# A nanobody against ribosomal silencing factor RsfS

Our target is gammaproteobacterial RsfS: MTKLLTAAELKDLALASIEELKAQDITVLDVRGKASFTDFMIVASGTSDRHLKAMSNQIHIDAKAAGNPPLSTEGEDTRNWILVDLGDVIVHLMRPEVREMYEIEKLWRIGGNMRTSNHSA

Our starting nanobody, numbered sequentially like the target: QVQLVESGGGLVQAGDSLRLACAASGITFSDYAMGWFRQAPGKEREYIARINSDGSITYYADSVKGRYTISRDNAKNTAYLQMNSLKPEDTANYYCAAGIYAVFPGWERGYDYWGQGTQVTVSS

Structure prediction before any mutation:
Amino acid sequence: MTKLLTAAELKDLALASIEELKAQDITVLDVRGKASFTDFMIVASGTSDRHLKAMSNQIHIDAKAAGNPPLSTEGEDTRNWILVDLGDVIVHLMRPEVREMYEIEKLWRIGGNMRTSNHSA
Amino acid sequence: QVQLVESGGGLVQAGDSLRLACAASGITFSDYAMGWFRQAPGKEREYIARINSDGSITYYADSVKGRYTISRDNAKNTAYLQMNSLKPEDTANYYCAAGIYAVFPGWERGYDYWGQGTQVTVSS
């Protein structure tokens, strides 16, 4: 009987998939108890559109082999931002300039320390 | 209890403008990205626009780019969709949505809360 991966095991699988392909600047956000739809978010940078696509494909292969095929993949046509939805884990694969533009560090602050100060200090 | 309530829909003529509003309660509005989606009868829901939590970043679907403007007023807990140069193909039920982690434009699972919709009908 095949045992389903826990959210933490799925997170580690997705990390291994992108680390094998030399993903850059990997950030993992634990959003359990904060987001209703997932447990972990991974944000990683790629050096080219082909690098992002290759990492997305590797996640698909590895997650499917582990019995957790992706629910969806968004943004493959953008060439600069791909989202892989594994259910309990969301993976954002981004070019660095897109990551900076969309202030992806807000995800880090929300996931780790929910808020930086939004009042005058 | 969280509520998102859309308003401003109605029947208009082609070429007219409409402004939709989405009033939020039960959340810390300034933490949430806001999105607008629409659904025409017999079609899948379509992404329209997204604005990040402080309003500094907007994104539009190609079908409405240049005609629609998303904005927000965090002091009033309200997001807006200004729709100009309306066409009959813009006829749909329009929904607002809110999500802290809704950073990817058009990805619906990132939105935690959804409104009930407001109907926009564009004739002739």

Every structure and binding effect here is computed rather than measured.

## Step 1: Asp54Lys + Asp112Leu

We begin with the binder's Asp54, salt-bridged to target Lys106, and Asp112, hydrogen-bonded to target Ser36. Throughout, substitutions are the binder's and contact partners the target's.

Asp54Lys + Asp112Leu weakens predicted binding relative to the parent, our best design so far. No reliable pose emerges. Lysine might repel Lys106, and leucine's side chain cannot hydrogen-bond.

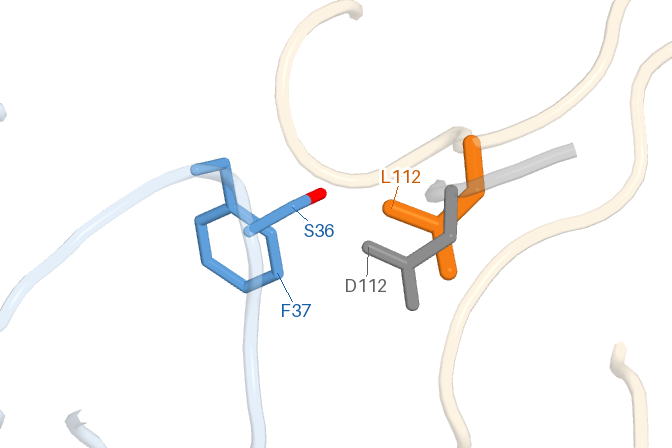
Asp112Leu beside Ser36 and Phe37, with the old side chain gray, the new one orange and target residues blue. Only one of the repeated predictions is pictured each time, with dashes for its possible hydrogen bonds; some don't hold up in repeat predictions, and the text doesn't count them.

## Step 2: Pro105Leu + Asp112Asn

Both positions lie in CDR3: Pro105 rests against Trp81, and Asp112 bonds to Ser36.

Following these substitutions, predicted binding is reduced, and placement is uncertain. Asparagine can still hydrogen-bond, so the cost may lie in losing charge or proline's rigidity.

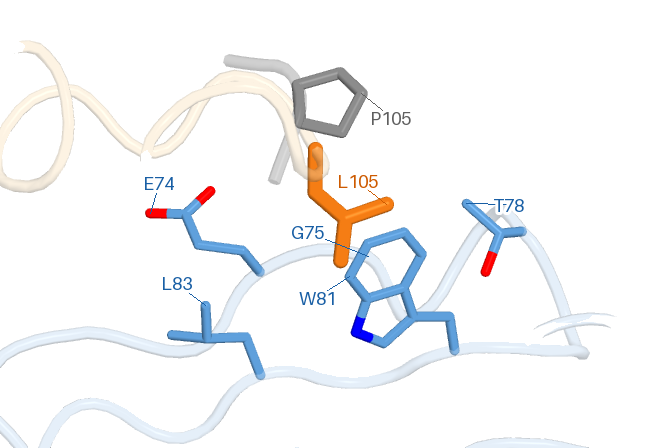
Pro105Leu near Glu74, Trp81 and Leu83.

## Step 3: Thr28Arg + Asp54Thr + Tyr59Ala + Arg109Ile

Thr28 has no lasting partner, Asp54 pairs with Lys106, and Tyr59 grazes Tyr102. Arg109 salt-bridges Asp85 and hydrogen-bonds to the backbone of Phe37 and Gly87.

Honestly, this variant looks like an improvement in the predictions, and it becomes the parent. Ile109 lies against Phe37, Ala59 still grazes Tyr102, and Arg28 and Thr54 hold nothing steadily. Both salt bridges disappear, as does Val103's contact with Trp81. Nonpolar contact with Phe37 may compensate, but we cannot credit any one substitution.

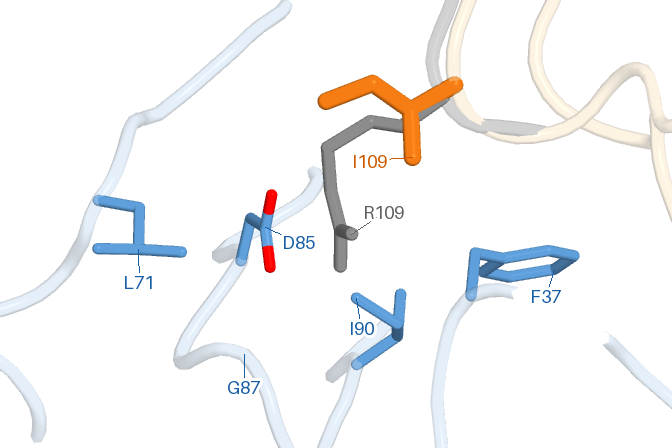
Arg109Ile near Phe37, Asp85 and Gly87.

## Step 4: Ile57Arg + Gly110Met

Ile57, in CDR2, leans on Tyr102 and Glu103, while Gly110 brushes Phe37.

If we make this pair, the binder is expected to bind far worse. It has no convincing pose; perhaps these long side chains lack room.

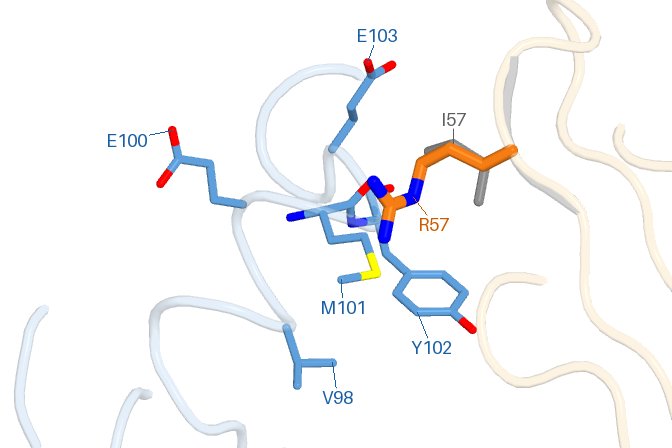
Ile57Arg near Tyr102 and Glu103, overlaid on the parent's pose.

## Step 5: Ser53Asp + Val103Trp + Phe104Leu + Asp112Tyr

Ser53 has no steady partner. Val103 meets Ile104 and Leu107, Phe104 covers Glu74, Trp81 and Leu83, and Asp112 bonds to Ser36.

The predicted effect is strongly negative, with no dependable placement. Enlarging one side chain while shrinking its neighbor could spoil CDR3's fit.

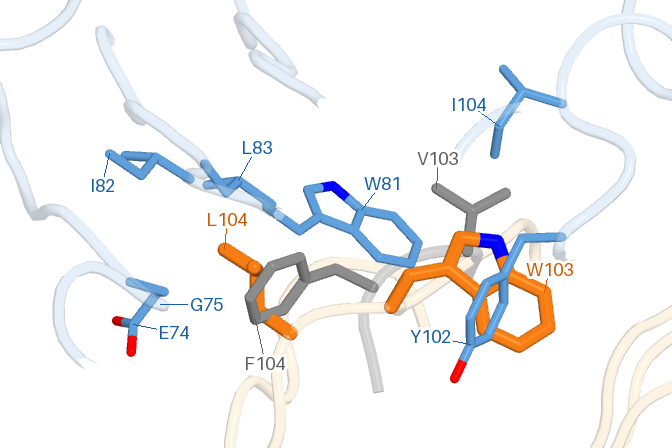
Val103Trp + Phe104Leu near Trp81, Leu83 and Ile104, overlaid on the parent's pose.

## Step 6: Asp31Asn + Arg50Lys + Ile57Thr + Gly110Leu

Asp31 makes no lasting contact, Arg50 skims Tyr102, Ile57 meets Tyr102 and Glu103, and Gly110 skims Phe37.

This set greatly weakens predicted binding and leaves the pose unresolved. Polarity at 57 or bulk at 110 might be responsible.

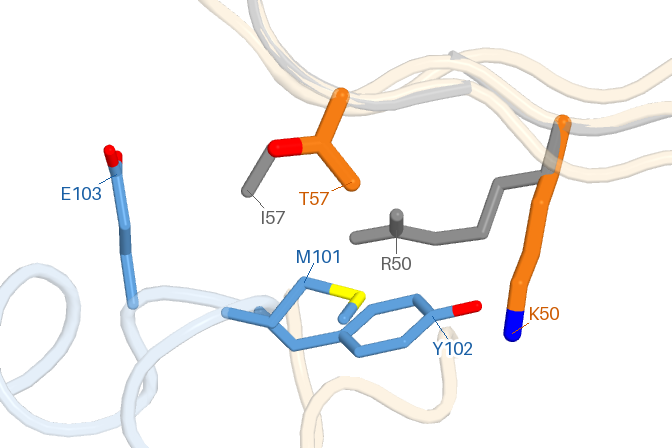
Ile57Thr + Arg50Lys near Tyr102 and Glu103, overlaid on the parent's pose.

## Step 7: Ile57Val + Ile109Lys

Ile57 sits against Tyr102 and Glu103, and Ile109 against Phe37.

Following this pair, predicted binding is greatly enhanced, so we have a new parent. Val57 keeps both partners. Lys109 lies along Phe37 and restores the Asp85 salt bridge. Elsewhere, Asp31 reaches Ile110, Ser56 hydrogen-bonds to Glu103, and Val103 regains Trp81.

Lysine plausibly suits this spot because it offers a hydrocarbon stem to the ring and a positive tip to the carboxylate. The smaller valine may also help CDR2 settle; we cannot separate their contributions.

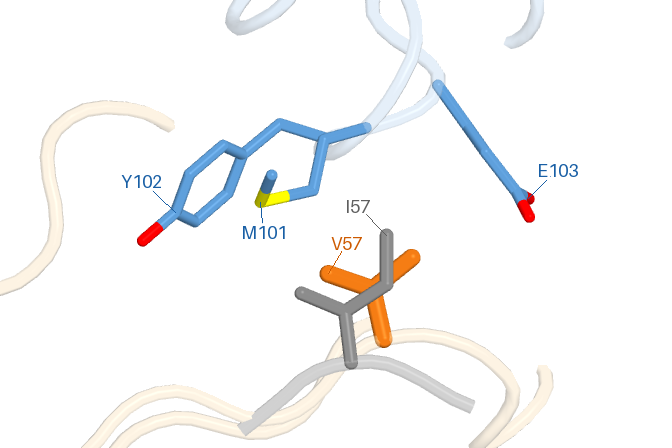
Ile57Val beside Met101, Tyr102 and Glu103.

## Step 8: Val57Asn + Phe104Trp + Trp107Phe + Lys109Arg

Val57 touches Tyr102 and Glu103; Phe104 covers Glu74, Gly75, Trp81 and Leu83. Trp107 spans Phe37, Glu74, Leu83, Asp85 and Ile90, and Lys109 engages Phe37 and Asp85.

Frankly, this looks like a big setback in the predictions. Trp104 keeps the same partners, but Asn57 loses Glu103, and Phe107 loses Phe37 and Glu74. Arg109 retains the salt bridge, trading packing for backbone hydrogen bonds. Ser53 gains a bond to Lys106, while Asp31 and Ala59 lose their partners. Thinner packing probably outweighs the added bonds.

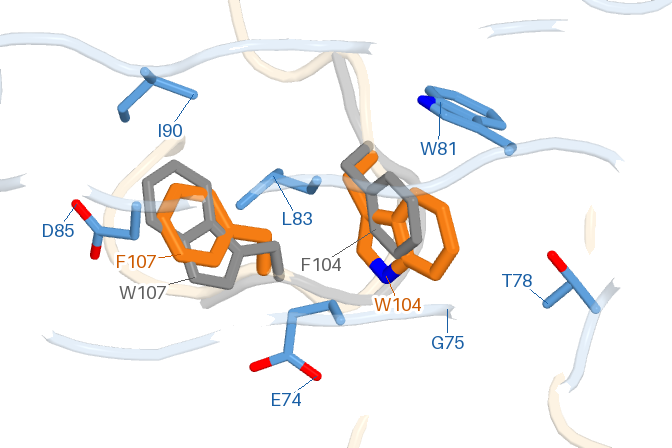
Phe104Trp + Trp107Phe near Glu74, Trp81, Leu83 and Ile90.

## Step 9: Val103Ile + Pro105Gly

Val103 nestles against Trp81, His92 and Leu107, and Pro105 against Trp81 and Tyr102.

With these substitutions, the binder is expected to bind much worse. Ile103 adds Met41 and Ile104, but Gly105 holds nothing, and Lys109 no longer packs against Asp85. Glycine may loosen the loop, or isoleucine may crowd it: extra contacts need not mean a better fit.

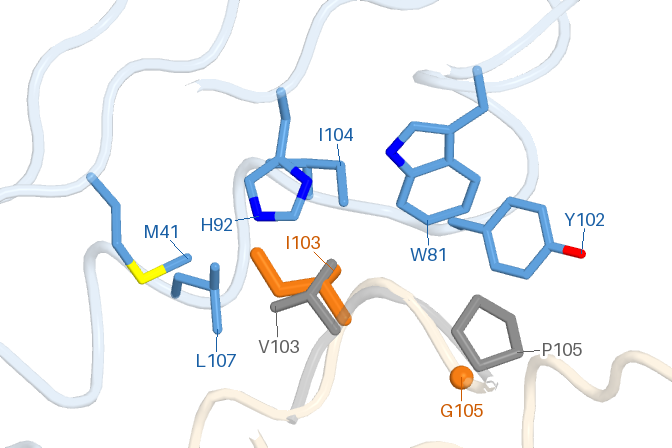
Val103Ile + Pro105Gly near Met41, Trp81, His92 and Tyr102.

## Step 10: Ser56Tyr + Val57Leu + Phe104Ser + Gly110Met

Ser56 bonds to Glu103, which Val57 touches along with Tyr102. Phe104 covers the Trp81 patch, and Gly110 brushes Phe37.

The computed effect is sharply negative, and no trustworthy pose appears. Serine would likely leave that hydrophobic patch bare, though the other substitutions could contribute.

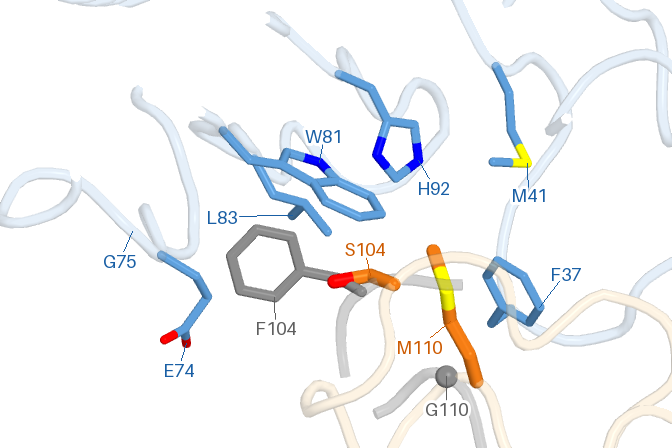
Phe104Ser + Gly110Met near Phe37, Trp81 and Leu83.

## Step 11: Asn52Lys + Ser56Gln + Pro105Val + Asp112Ser

Asn52 grazes Glu103, and Ser56 bonds to it. Pro105 meets Trp81 and Tyr102, while Asp112 bonds to Ser36's side chain and backbone.

This combination greatly weakens modelled binding. Without a settled pose, we can only suspect disrupted hydrogen bonds and a looser loop.

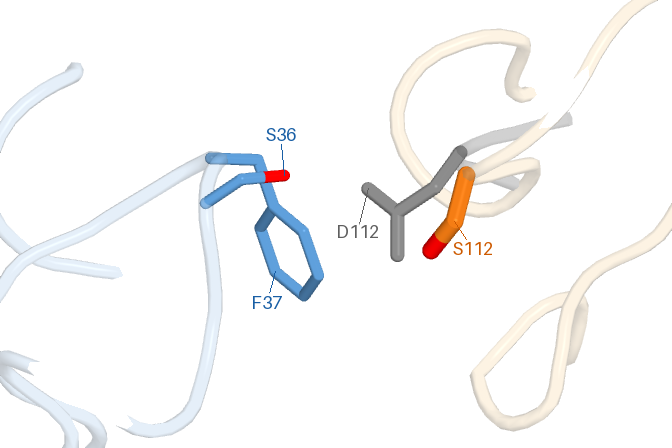
Asp112Ser beside Ser36 and Phe37.

## Step 12: Asp31Glu + Ala59Val + Phe104Leu + Pro105Thr

Asp31 touches Ile110, Ala59 touches Tyr102, and Phe104 and Pro105 share Trp81.

Following these changes, predicted binding falls steeply, and placement is unclear. Removing both rings may undo the close fit around Trp81.

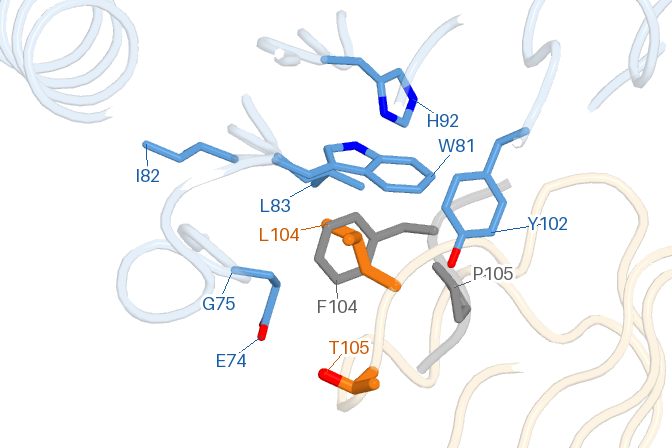
Phe104Leu + Pro105Thr near Trp81, Leu83 and Tyr102.

## Step 13: Val103Pro + Trp107Phe

Val103 contacts Trp81, His92 and Leu107, while Trp107 stretches from Phe37 to Glu74.

Honestly, the predictions make this look far worse, with no credible pose. Proline could distort the backbone, and phenylalanine had a shorter reach in step 8.

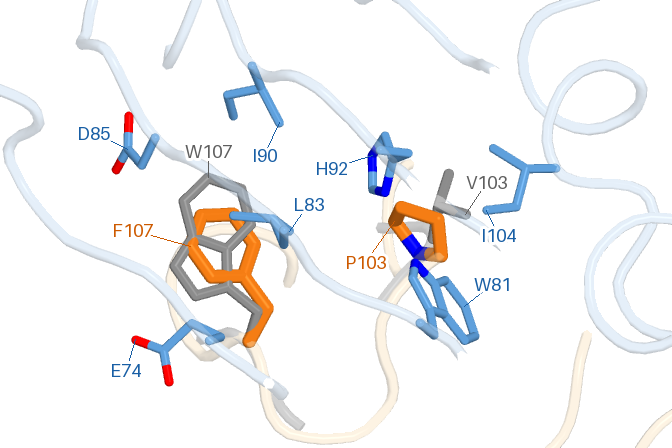
Trp107Phe + Val103Pro near Trp81, Leu83, Ile90 and His92.

## Step 14: Asp31Thr + Ser53Met + Ile100Leu + Lys109Arg

Asp31 and Ile100 rest on Ile110, which Ser53 grazes. Lys109 engages Phe37 and Asp85.

If we make these substitutions, predicted binding is much poorer. The binder shifts: Thr31 meets Met114, Leu100 meets Gly111 and Met114, and Met53 finds no steady partner. Arg109 keeps the salt bridge and regains its backbone bonds, and Trp107 bonds to Asp85. But Ser56 and Val57 lose Glu103, and Ala59 loses Tyr102, suggesting that the shift costs CDR2 its grip.

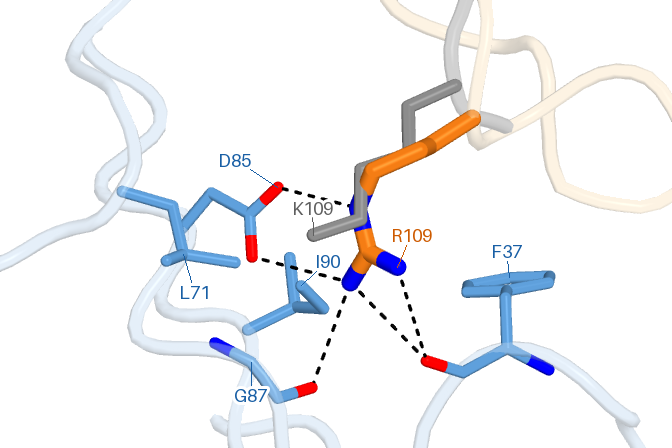
Lys109Arg near Phe37, Asp85 and Gly87.

## Step 15: Phe104Thr + Gly110Arg

Phe104 covers Glu74, Gly75, Trp81 and Leu83; Gly110 just reaches Phe37.

The predicted effect is heavily negative, and the pose is undetermined. Lost aromatic surface and crowding at 110 are both plausible causes.

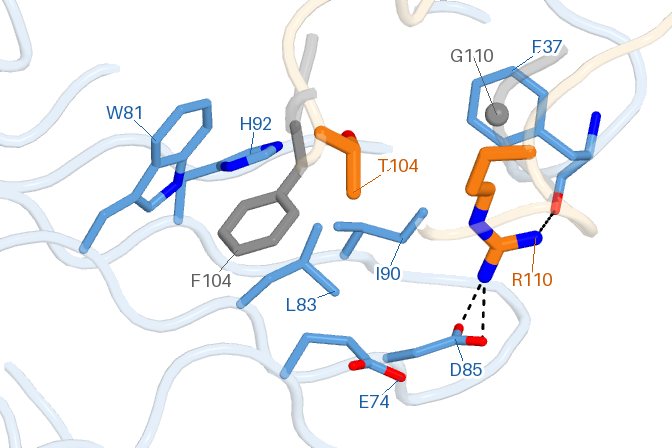
Phe104Thr + Gly110Arg near Phe37, Trp81 and Leu83.

## Step 16: Asp31His + Tyr101Asp

Asp31 touches Ile110, and Tyr101 sits among Leu29, Val31, Lys34, Ala35, Phe37 and Met41.

This pair sharply weakens predicted binding. The pose moves, leaving Asp101 against Leu107 and His31 grazing Met114. Val57 picks up Met101, and Ile100 picks up Phe37 and Trp108, but CDR2 loses Glu103 and Ala59 loses Tyr102. A small, charged side chain probably cannot fill tyrosine's largely hydrophobic pocket.

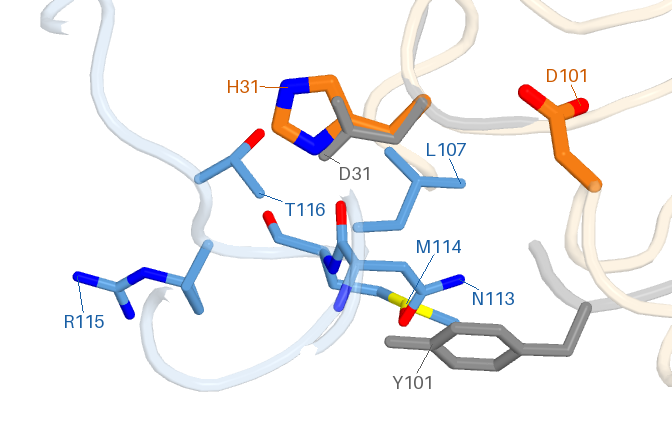
Tyr101Asp + Asp31His near Leu107 and Met114, with the parent overlaid on the new pose.

## Step 17: Phe104Trp + Pro105Glu

Phe104 lies over Trp81 and its neighbors, and Pro105 meets Trp81 and Tyr102.

Following this pair, computed binding is greatly reduced, with no firm placement. Tryptophan kept its partners in step 8, so suspicion leans toward glutamate, a flexible, charged residue beside aromatic rings.

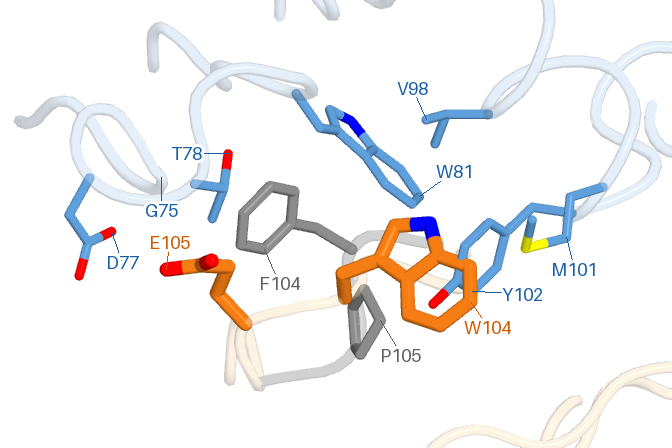
Phe104Trp + Pro105Glu near Trp81 and Tyr102, overlaid on the parent's pose.

## What RsfS wants from a binder

Our best design comes from step 7 and carries Thr28Arg + Asp54Thr + Ile57Val + Tyr59Ala + Arg109Lys. It is confidently placed and predicted to bind far better than the start.

Its sequence is: QVQLVESGGGLVQAGDSLRLACAASGIRFSDYAMGWFRQAPGKEREYIARINSTGSVTAYADSVKGRYTISRDNAKNTAYLQMNSLKPEDTANYYCAAGIYAVFPGWEKGYDYWGQGTQVTVSS

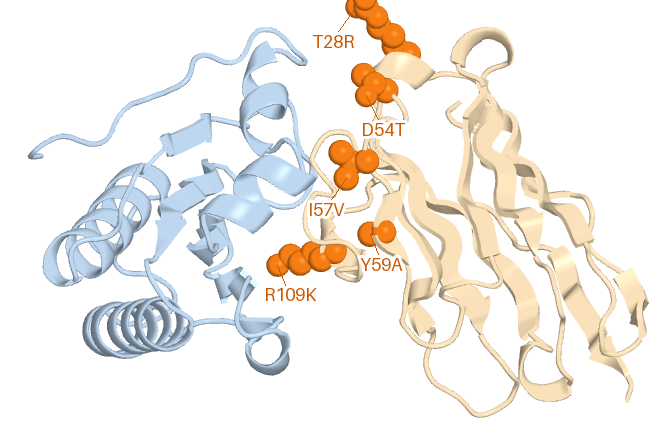
The final complex, with the target pale blue, the binder pale orange and side chains differing from the start as orange spheres.

The predictions favor a binder anchored by CDR3 aromatics: Tyr101 in the pocket around target Val31 and Met41, Phe104 over target Trp81 and Leu83, and Trp107 spanning target Phe37 to Glu74. Compact Val103 and rigid Pro105 complete the fit, with Ile100 against target Ile110.

Around that core, they favor lysine at 109 for target Phe37 and Asp85, aspartate at 112 for target Ser36, and small Ser56 and Val57 for target Glu103 and Tyr102. The salt bridge to target Lys106 appears dispensable.

They discourage shrinking the aromatics, replacing Pro105, adding bulk at 110, or making 57 polar. Because substitutions always came in groups, each of these preferences remains an inference.